Tuning a minibinder against a Shewanella YwqK family antitoxin

The target is a toxin-antitoxin system YwqK family antitoxin from Shewanella, possibly one domain of it.

Target sequence: MCRTISLLAILMTLVSGCSSTEQTVLFDDLQQRNGAIYYQDALYTGKFIDTDKQQRVRAKGYLKDGLLQGEVVSYDGHGRVTKSEHFKDGKPHGPITKFYADGTIEEQGQFHQGEAVGKWLLYYNNGALARESFHKNDRPDGQWTYFNEDGTIKQIRTYKNGQRI

Starting binder: MRDEDEDYIEEVRLRYRFRKDGEELYLTVSVYRENMPDDPNNPLNGRLLPSMSPGELDFMIEFLKKRGYEVEEIEE

Folding the sequences together gives this model.
Amino acid sequence: MCRTISLLAILMTLVSGCSSTEQTVLFDDLQQRNGAIYYQDALYTGKFIDTDKQQRVRAKGYLKDGLLQGEVVSYDGHGRVTKSEHFKDGKPHGPITKFYADGTIEEQGQFHQGEAVGKWLLYYNNGALARESFHKNDRPDGQWTYFNEDGTIKQIRTYKNGQRI
Amino acid sequence: MRDEDEDYIEEVRLRYRFRKDGEELYLTVSVYRENMPDDPNNPLNGRLLPSMSPGELDFMIEFLKKRGYEVEEIEE
């Protein structure tokens, strides 16, 4: 039978547990139950590593009482960092940076308690600024400026609550 | 006045279907996407705004793939 799953309801939980083990486990050995992540029938606190089928690292992160906590770093198939993002109690919280394959910044911004907020910067792969944007409550808000690769302004728009004004 | 009211961002709804051993699960998300009909070759055209669901969508998809689900993006 079919079920629709809301995006964030799956990883949300407020459970606080007491685990002193700081070992690193494989992502494949973790199980999701009742909105939290378990290892061997216990809420997991500790590091995890996710690998591809050639056992190359795809991501490293940390769980606290079964919820994402702190930095999660993602990698491409050549060991290069592609993304750094931060979580608090299972929700995006803090800075996020995405990188091009050559290590230059593709995009950066931040979240607050699951919602995109503040200024966000997006770059072309040649390093030029492509877009400066603002978010509030996870929606476009404020002035959005698009640039051409030569640095000239392509478009400016202003948004409020996700709608152009 | 000249009509240049094209909005480079649009809200779209993406729907994913996960299948495993006769079980089906669905995930629907609303995200923003860049749409630049005046510059269709712009590298930003068609890009999802990753700020809308930066790690949670990707994490859930990869989590289910690792548990043996087949994933398909479907039209609504």

Every structure and binding outcome here comes from computation rather than experiment.

In step 1, the binder variant L25->F/M36->E/E56->W shows reduced predicted binding. Position 25 has no steady contact either way. Binder M36 rests against target Y146, and glutamate gives up that nonpolar contact. On the binder's helix, W56 keeps target P92 but loses L7 and L8. The binder also shifts, so the blame cannot be assigned to one replacement.

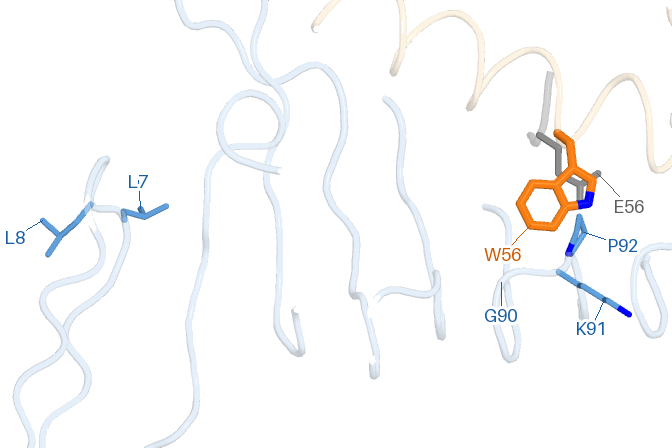
E56->W near target L7, L8 and P92, with the old side chain gray, the new one orange and target residues blue. Throughout, dashed lines are the polar contacts of just the one model drawn; the description keeps to bonds found in a majority of the models.

In step 2, one would expect I9->F/L44->D/N45->R to bind far more weakly than the running best. No reliable pose emerges, leaving only the old contacts as evidence. Binder I9 sits against target P140, W144 and Y159, and L44 against target L122, Y124, A130 and Y146, while N45 has no steady partner. A bulky ring may crowd the first patch, and a carboxylate probably suits the second, largely hydrophobic one poorly.

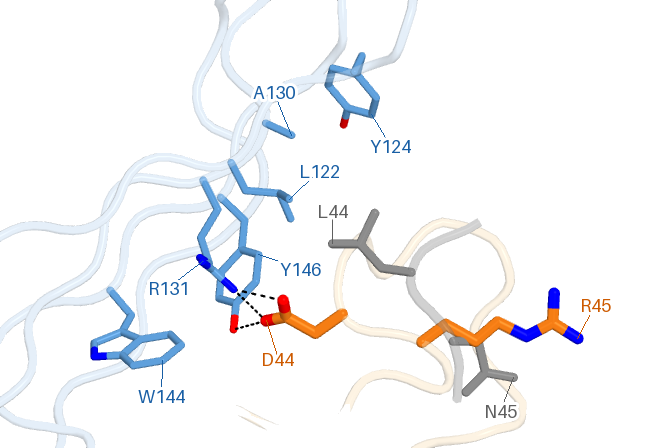
L44->D/N45->R near target L122, Y124, A130 and Y146.

Step 3 examines E4->K/L49->E/F63->W, which diminishes modelled binding. Binder position 4 loses its backbone hydrogen bond to target R157. E49 trades packing on target W144 for a salt bridge to R131, but brings its charge close to target E107. W63 extends from target F27 to Q31 and Q32. These gains apparently fail to repay a shifted pose in which binder D5 and E6 also lose backbone hydrogen bonds.

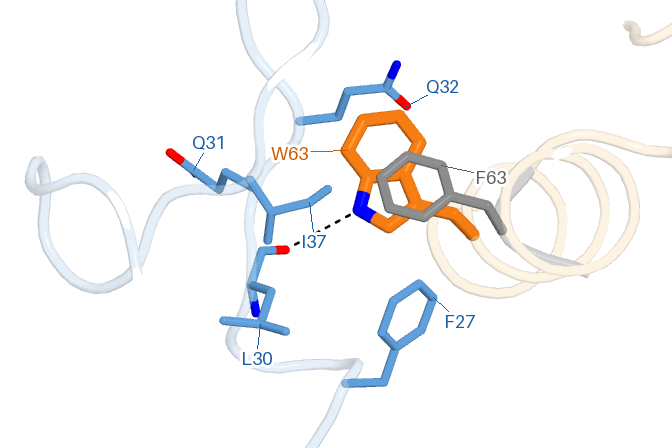
F63->W near target F27, Q31 and Q32.

In step 4, the N42->F/E56->Q/D58->N form is predicted to grip the target less tightly. The loop residue F42 finds new packing on target L122, A130 and Y146. On the helix, however, Q56 leaves target L7, L8 and P92, and the neutral N58 cannot keep the salt bridge to target K83. The pose moves, and the losses seem to outweigh the added ring.

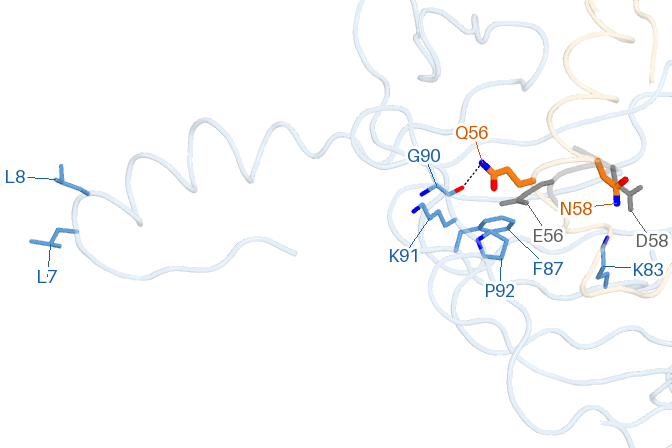
E56->Q/D58->N near target L7, L8, K83 and P92.

If L25->M/D39->N/K66->P is introduced in step 5, binding is expected to weaken. Position 25 again has no steady partner, and N39 loses the salt bridge to target K154. Binder K66 pairs with target D28 and D50 and hydrogen-bonds to the backbone of T51, whereas proline only leans on target R58. Since proline also tends to disrupt helices, it is a plausible culprit.

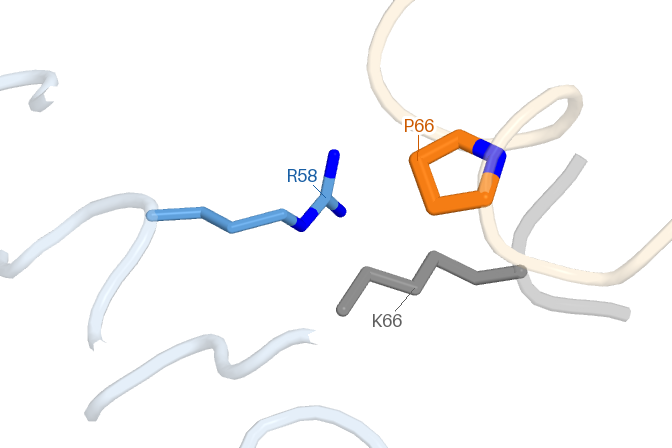
K66->P near target R58, with the old binder laid onto the new pose.

In step 6, the E34->Y/E56->Y/M60->Y/R67->K form performs worse than the running best in the prediction. Y34, on a binder strand, still lies against target Y146 but forfeits the hydrogen bond to it and the salt bridge to target R131. Y56 retains only target P92, Y60 grazes G35, and K67 adds a hydrogen bond to the target backbone at D28. The extra rings seem poor compensation for the lost polar pairing.

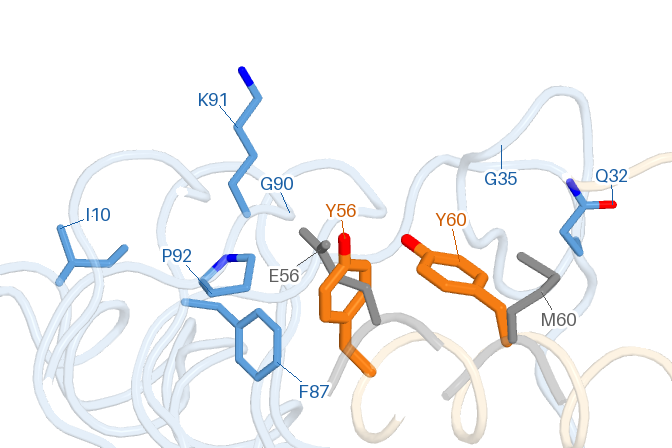
E56->Y/M60->Y near target G35 and P92.

In step 7, the L44->A/M52->R/E62->R variant shows improved predicted binding and becomes the running best. A44 keeps only target Y146 from the leucine's patch, so a large side chain is evidently dispensable here. R52 packs against target F111 and forms a salt bridge with D138, which methionine merely brushed. R62 abandons the pairing with target R58, now a nearby like charge, to reach acidic D28 and D50 and rest on F27. Better charge matching is a reasonable explanation, though the pose shifts and no replacement is tested alone.

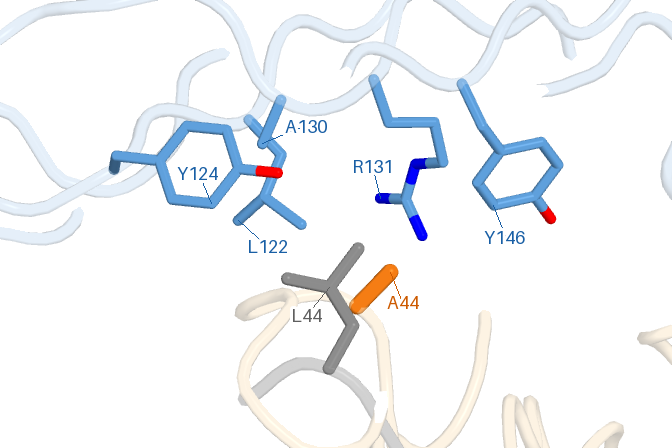
L44->A near target L122, Y124, A130 and Y146.

In step 8, one would expect D7->E/G46->D/G55->A/R67->H to bind more tightly than the running best, and it is carried forward. The longer E7 keeps a hydrogen bond to target Y159 and adds a salt bridge to R164. A55 sets a methyl group against target P92, and alanine generally suits a helix better than glycine. D46 has no steady contact and H67 gives up a hydrogen bond to the backbone of target Q32, making positions 7 and 55 the likelier contributors.

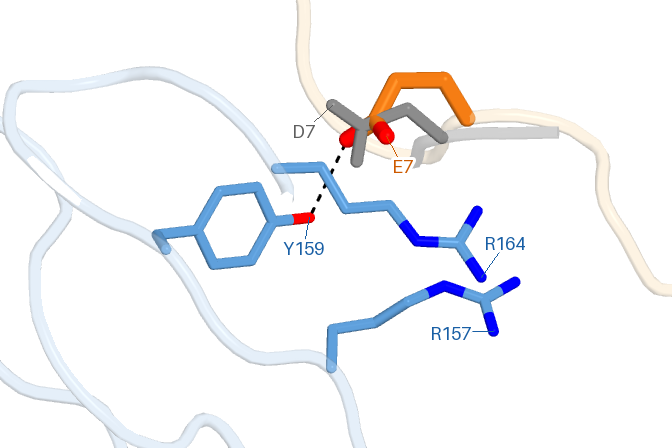
D7->E near target R157, Y159 and R164.

Step 9 examines E4->D/D38->R/P50->D/A55->E, which sharply diminishes computed binding and yields no dependable pose. In the running best, binder E4 bonds through the backbone to target R157, D38 pairs with target K154, P50 lies against W120 and H135, and A55 against P92. The variant would turn an attraction to K154 into repulsion and put carboxylates at nonpolar contacts. Any of these could be responsible.

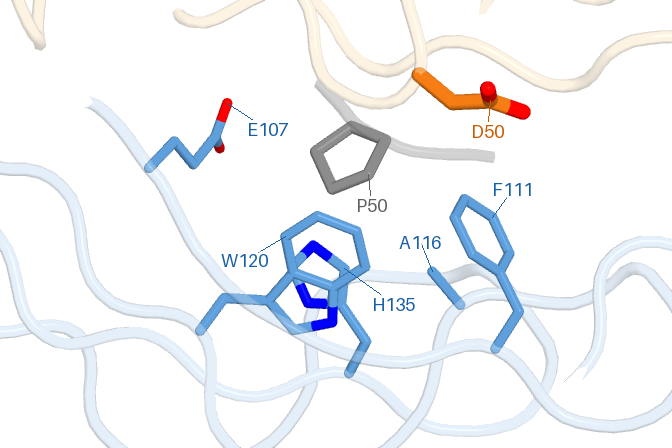
P50->D near target F111, A116, W120 and H135.

In step 10, the L27->M/I61->K/L64->Y form is predicted to grip about as tightly as the running best, which is retained. None of the original side chains contacts the target steadily, and neither does M27 or K61. Y64 gains a hydrogen bond to target Q32, perhaps offset by small packing losses at binder L49 and R52.

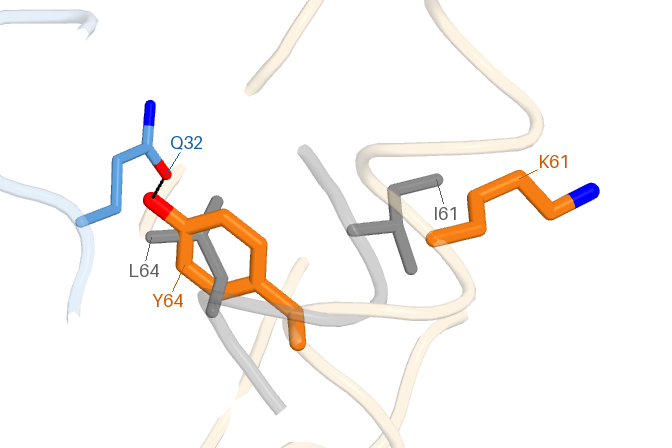
L64->Y/I61->K with target Q32.

If E34->I/E56->V/H67->R is introduced in step 11, binding is expected to weaken greatly. I34 touches target W144 but cannot reproduce the glutamate's bonds to R131 and Y146. V56 loses target P92, and R67 only skims Q32. Together with step 6, this suggests that position 34 needs its carboxylate, although both variants also alter positions 56 and 67.

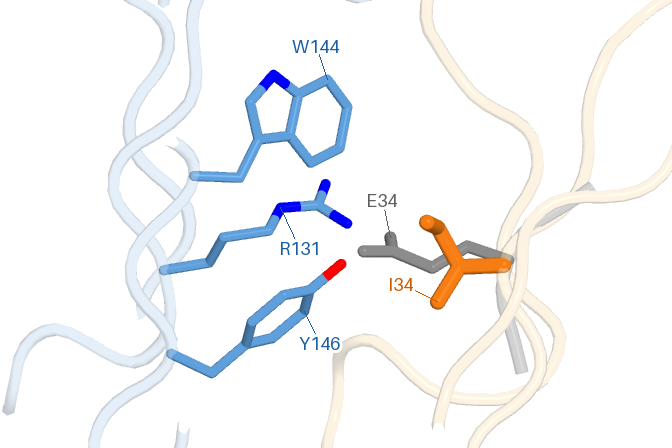
E34->I near target R131, W144 and Y146.

In step 12, the A44->E/R47->L/E56->P form performs far worse than the running best in the prediction, with no trustworthy pose. Leucine cannot replace the salt bridges from binder R47 to target E106 and E107. Position 44, beside target Y146, again receives an acid, as in step 2, and proline enters the helix where E56 meets target P92. Each is a credible liability.

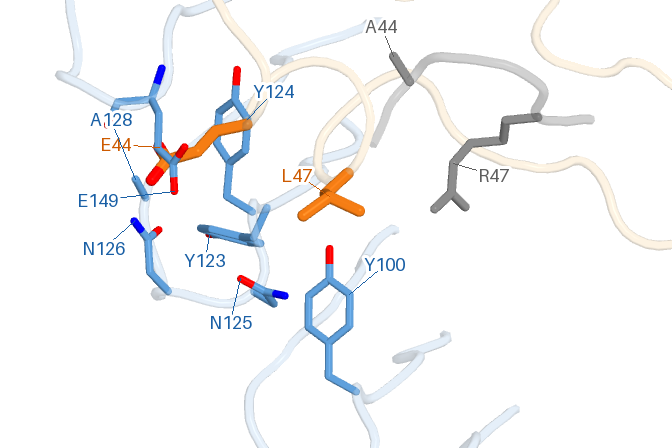
R47->L/A44->E near target Y100, Y123 and Y124, with the variant laid onto the earlier design's pose.

In step 13, the Y32->S/R47->K/S51->G variant shows reduced predicted binding. Serine is too small to cover target R139, P140 and G162 as binder Y32 does. K47 keeps target E107 and L122 but loses E106, suggesting that arginine's broad guanidinium group better spans the acidic pair. Position 51 is marginal to the interface in either form.

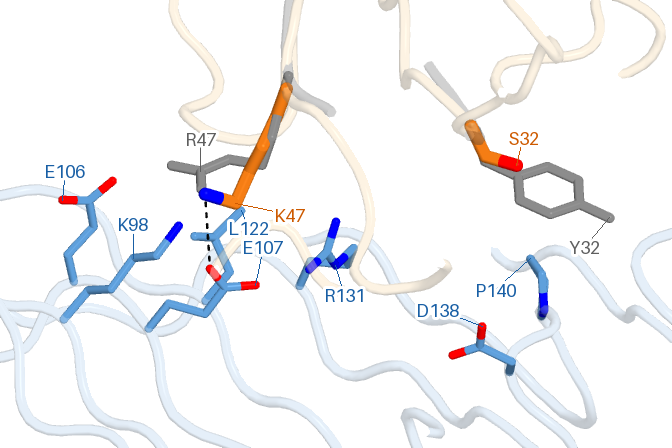
R47->K/Y32->S near target E106, E107, L122 and P140.

In step 14, one would expect P54->M/M60->Q/L64->Y to bind more tightly, and it becomes the running best. Q60 forms a hydrogen bond to target Q32, where methionine had no steady contact. Y64 only grazes Q32, M54 has no steady partner, and binder P50 gains packing on target F111 and A116. Because L64->Y also appears in the neutral step 10, the other replacements more likely matter, perhaps through the new bond or removal of a helical proline.

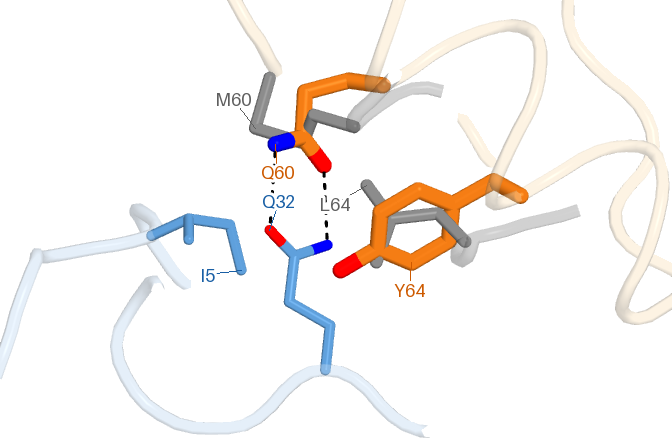
M60->Q/L64->Y near target I5 and Q32.

Step 15 examines D39->A/N41->D/L49->M/K66->R, which leaves modelled binding essentially unaffected, so the running best stays. A39 loosens the contact with target K154, and D41, like the asparagine, barely reaches Y124. M49 keeps target W144 and adds P140. R66 retains its bonds to target D50 and T51 and touches D52, but loses the salt bridge to D28. Gains and losses appear to cancel.

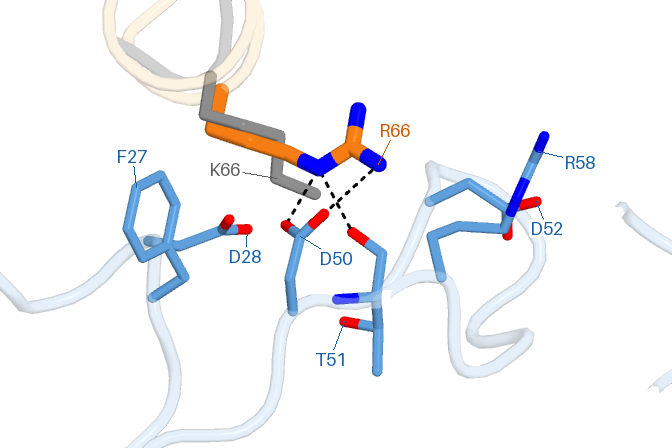
K66->R near target D28, D50, T51 and D52.

The best design overall is that of step 14, which includes the replacements from steps 7 and 8. It is predicted to bind far better than the starting binder, with a confidently modelled interface.

Final binder: MRDEDEEYIEEVRLRYRFRKDGEELYLTVSVYRENMPDDPNNPANDRLLPSRSMAELDFQIRFYKKHGYEVEEIEE

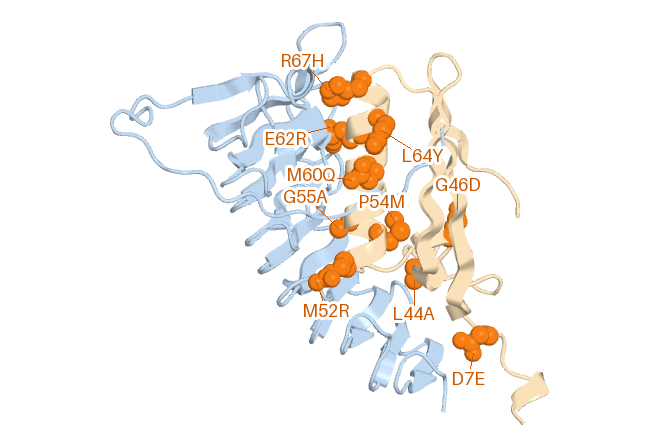
The final complex, with the target pale blue, the binder pale orange and side chains that differ from the start as orange spheres.

The predictions favor a binder that matches the target's charges patch by patch, though every variant combines replacements and each preference remains an inference. Acidic binder residues at 7, 34 and 38 meet target R164, R131 and K154. Arginine at 47 spans target E106 and E107, while arginine at 62 and lysine or arginine at 66 face the acidic patch around D28 and D50. Glutamine at 60 offers a hydrogen bond to target Q32.

Between these, the models favor well-fitted packing: binder I9 and leucine or methionine at 49 against target W144, Y32 against P140, P50 against W120, A55 against P92, and F59 and F63 against F27. Alanine suffices at 44. They disfavor acids at 44, 49, 50 and 55, a reversed charge at 38, loss of the ring at 32 or the charges at 34 and 47, and proline within the helix. Every variant that replaces E56 also fares worse, so glutamate is the safer choice there.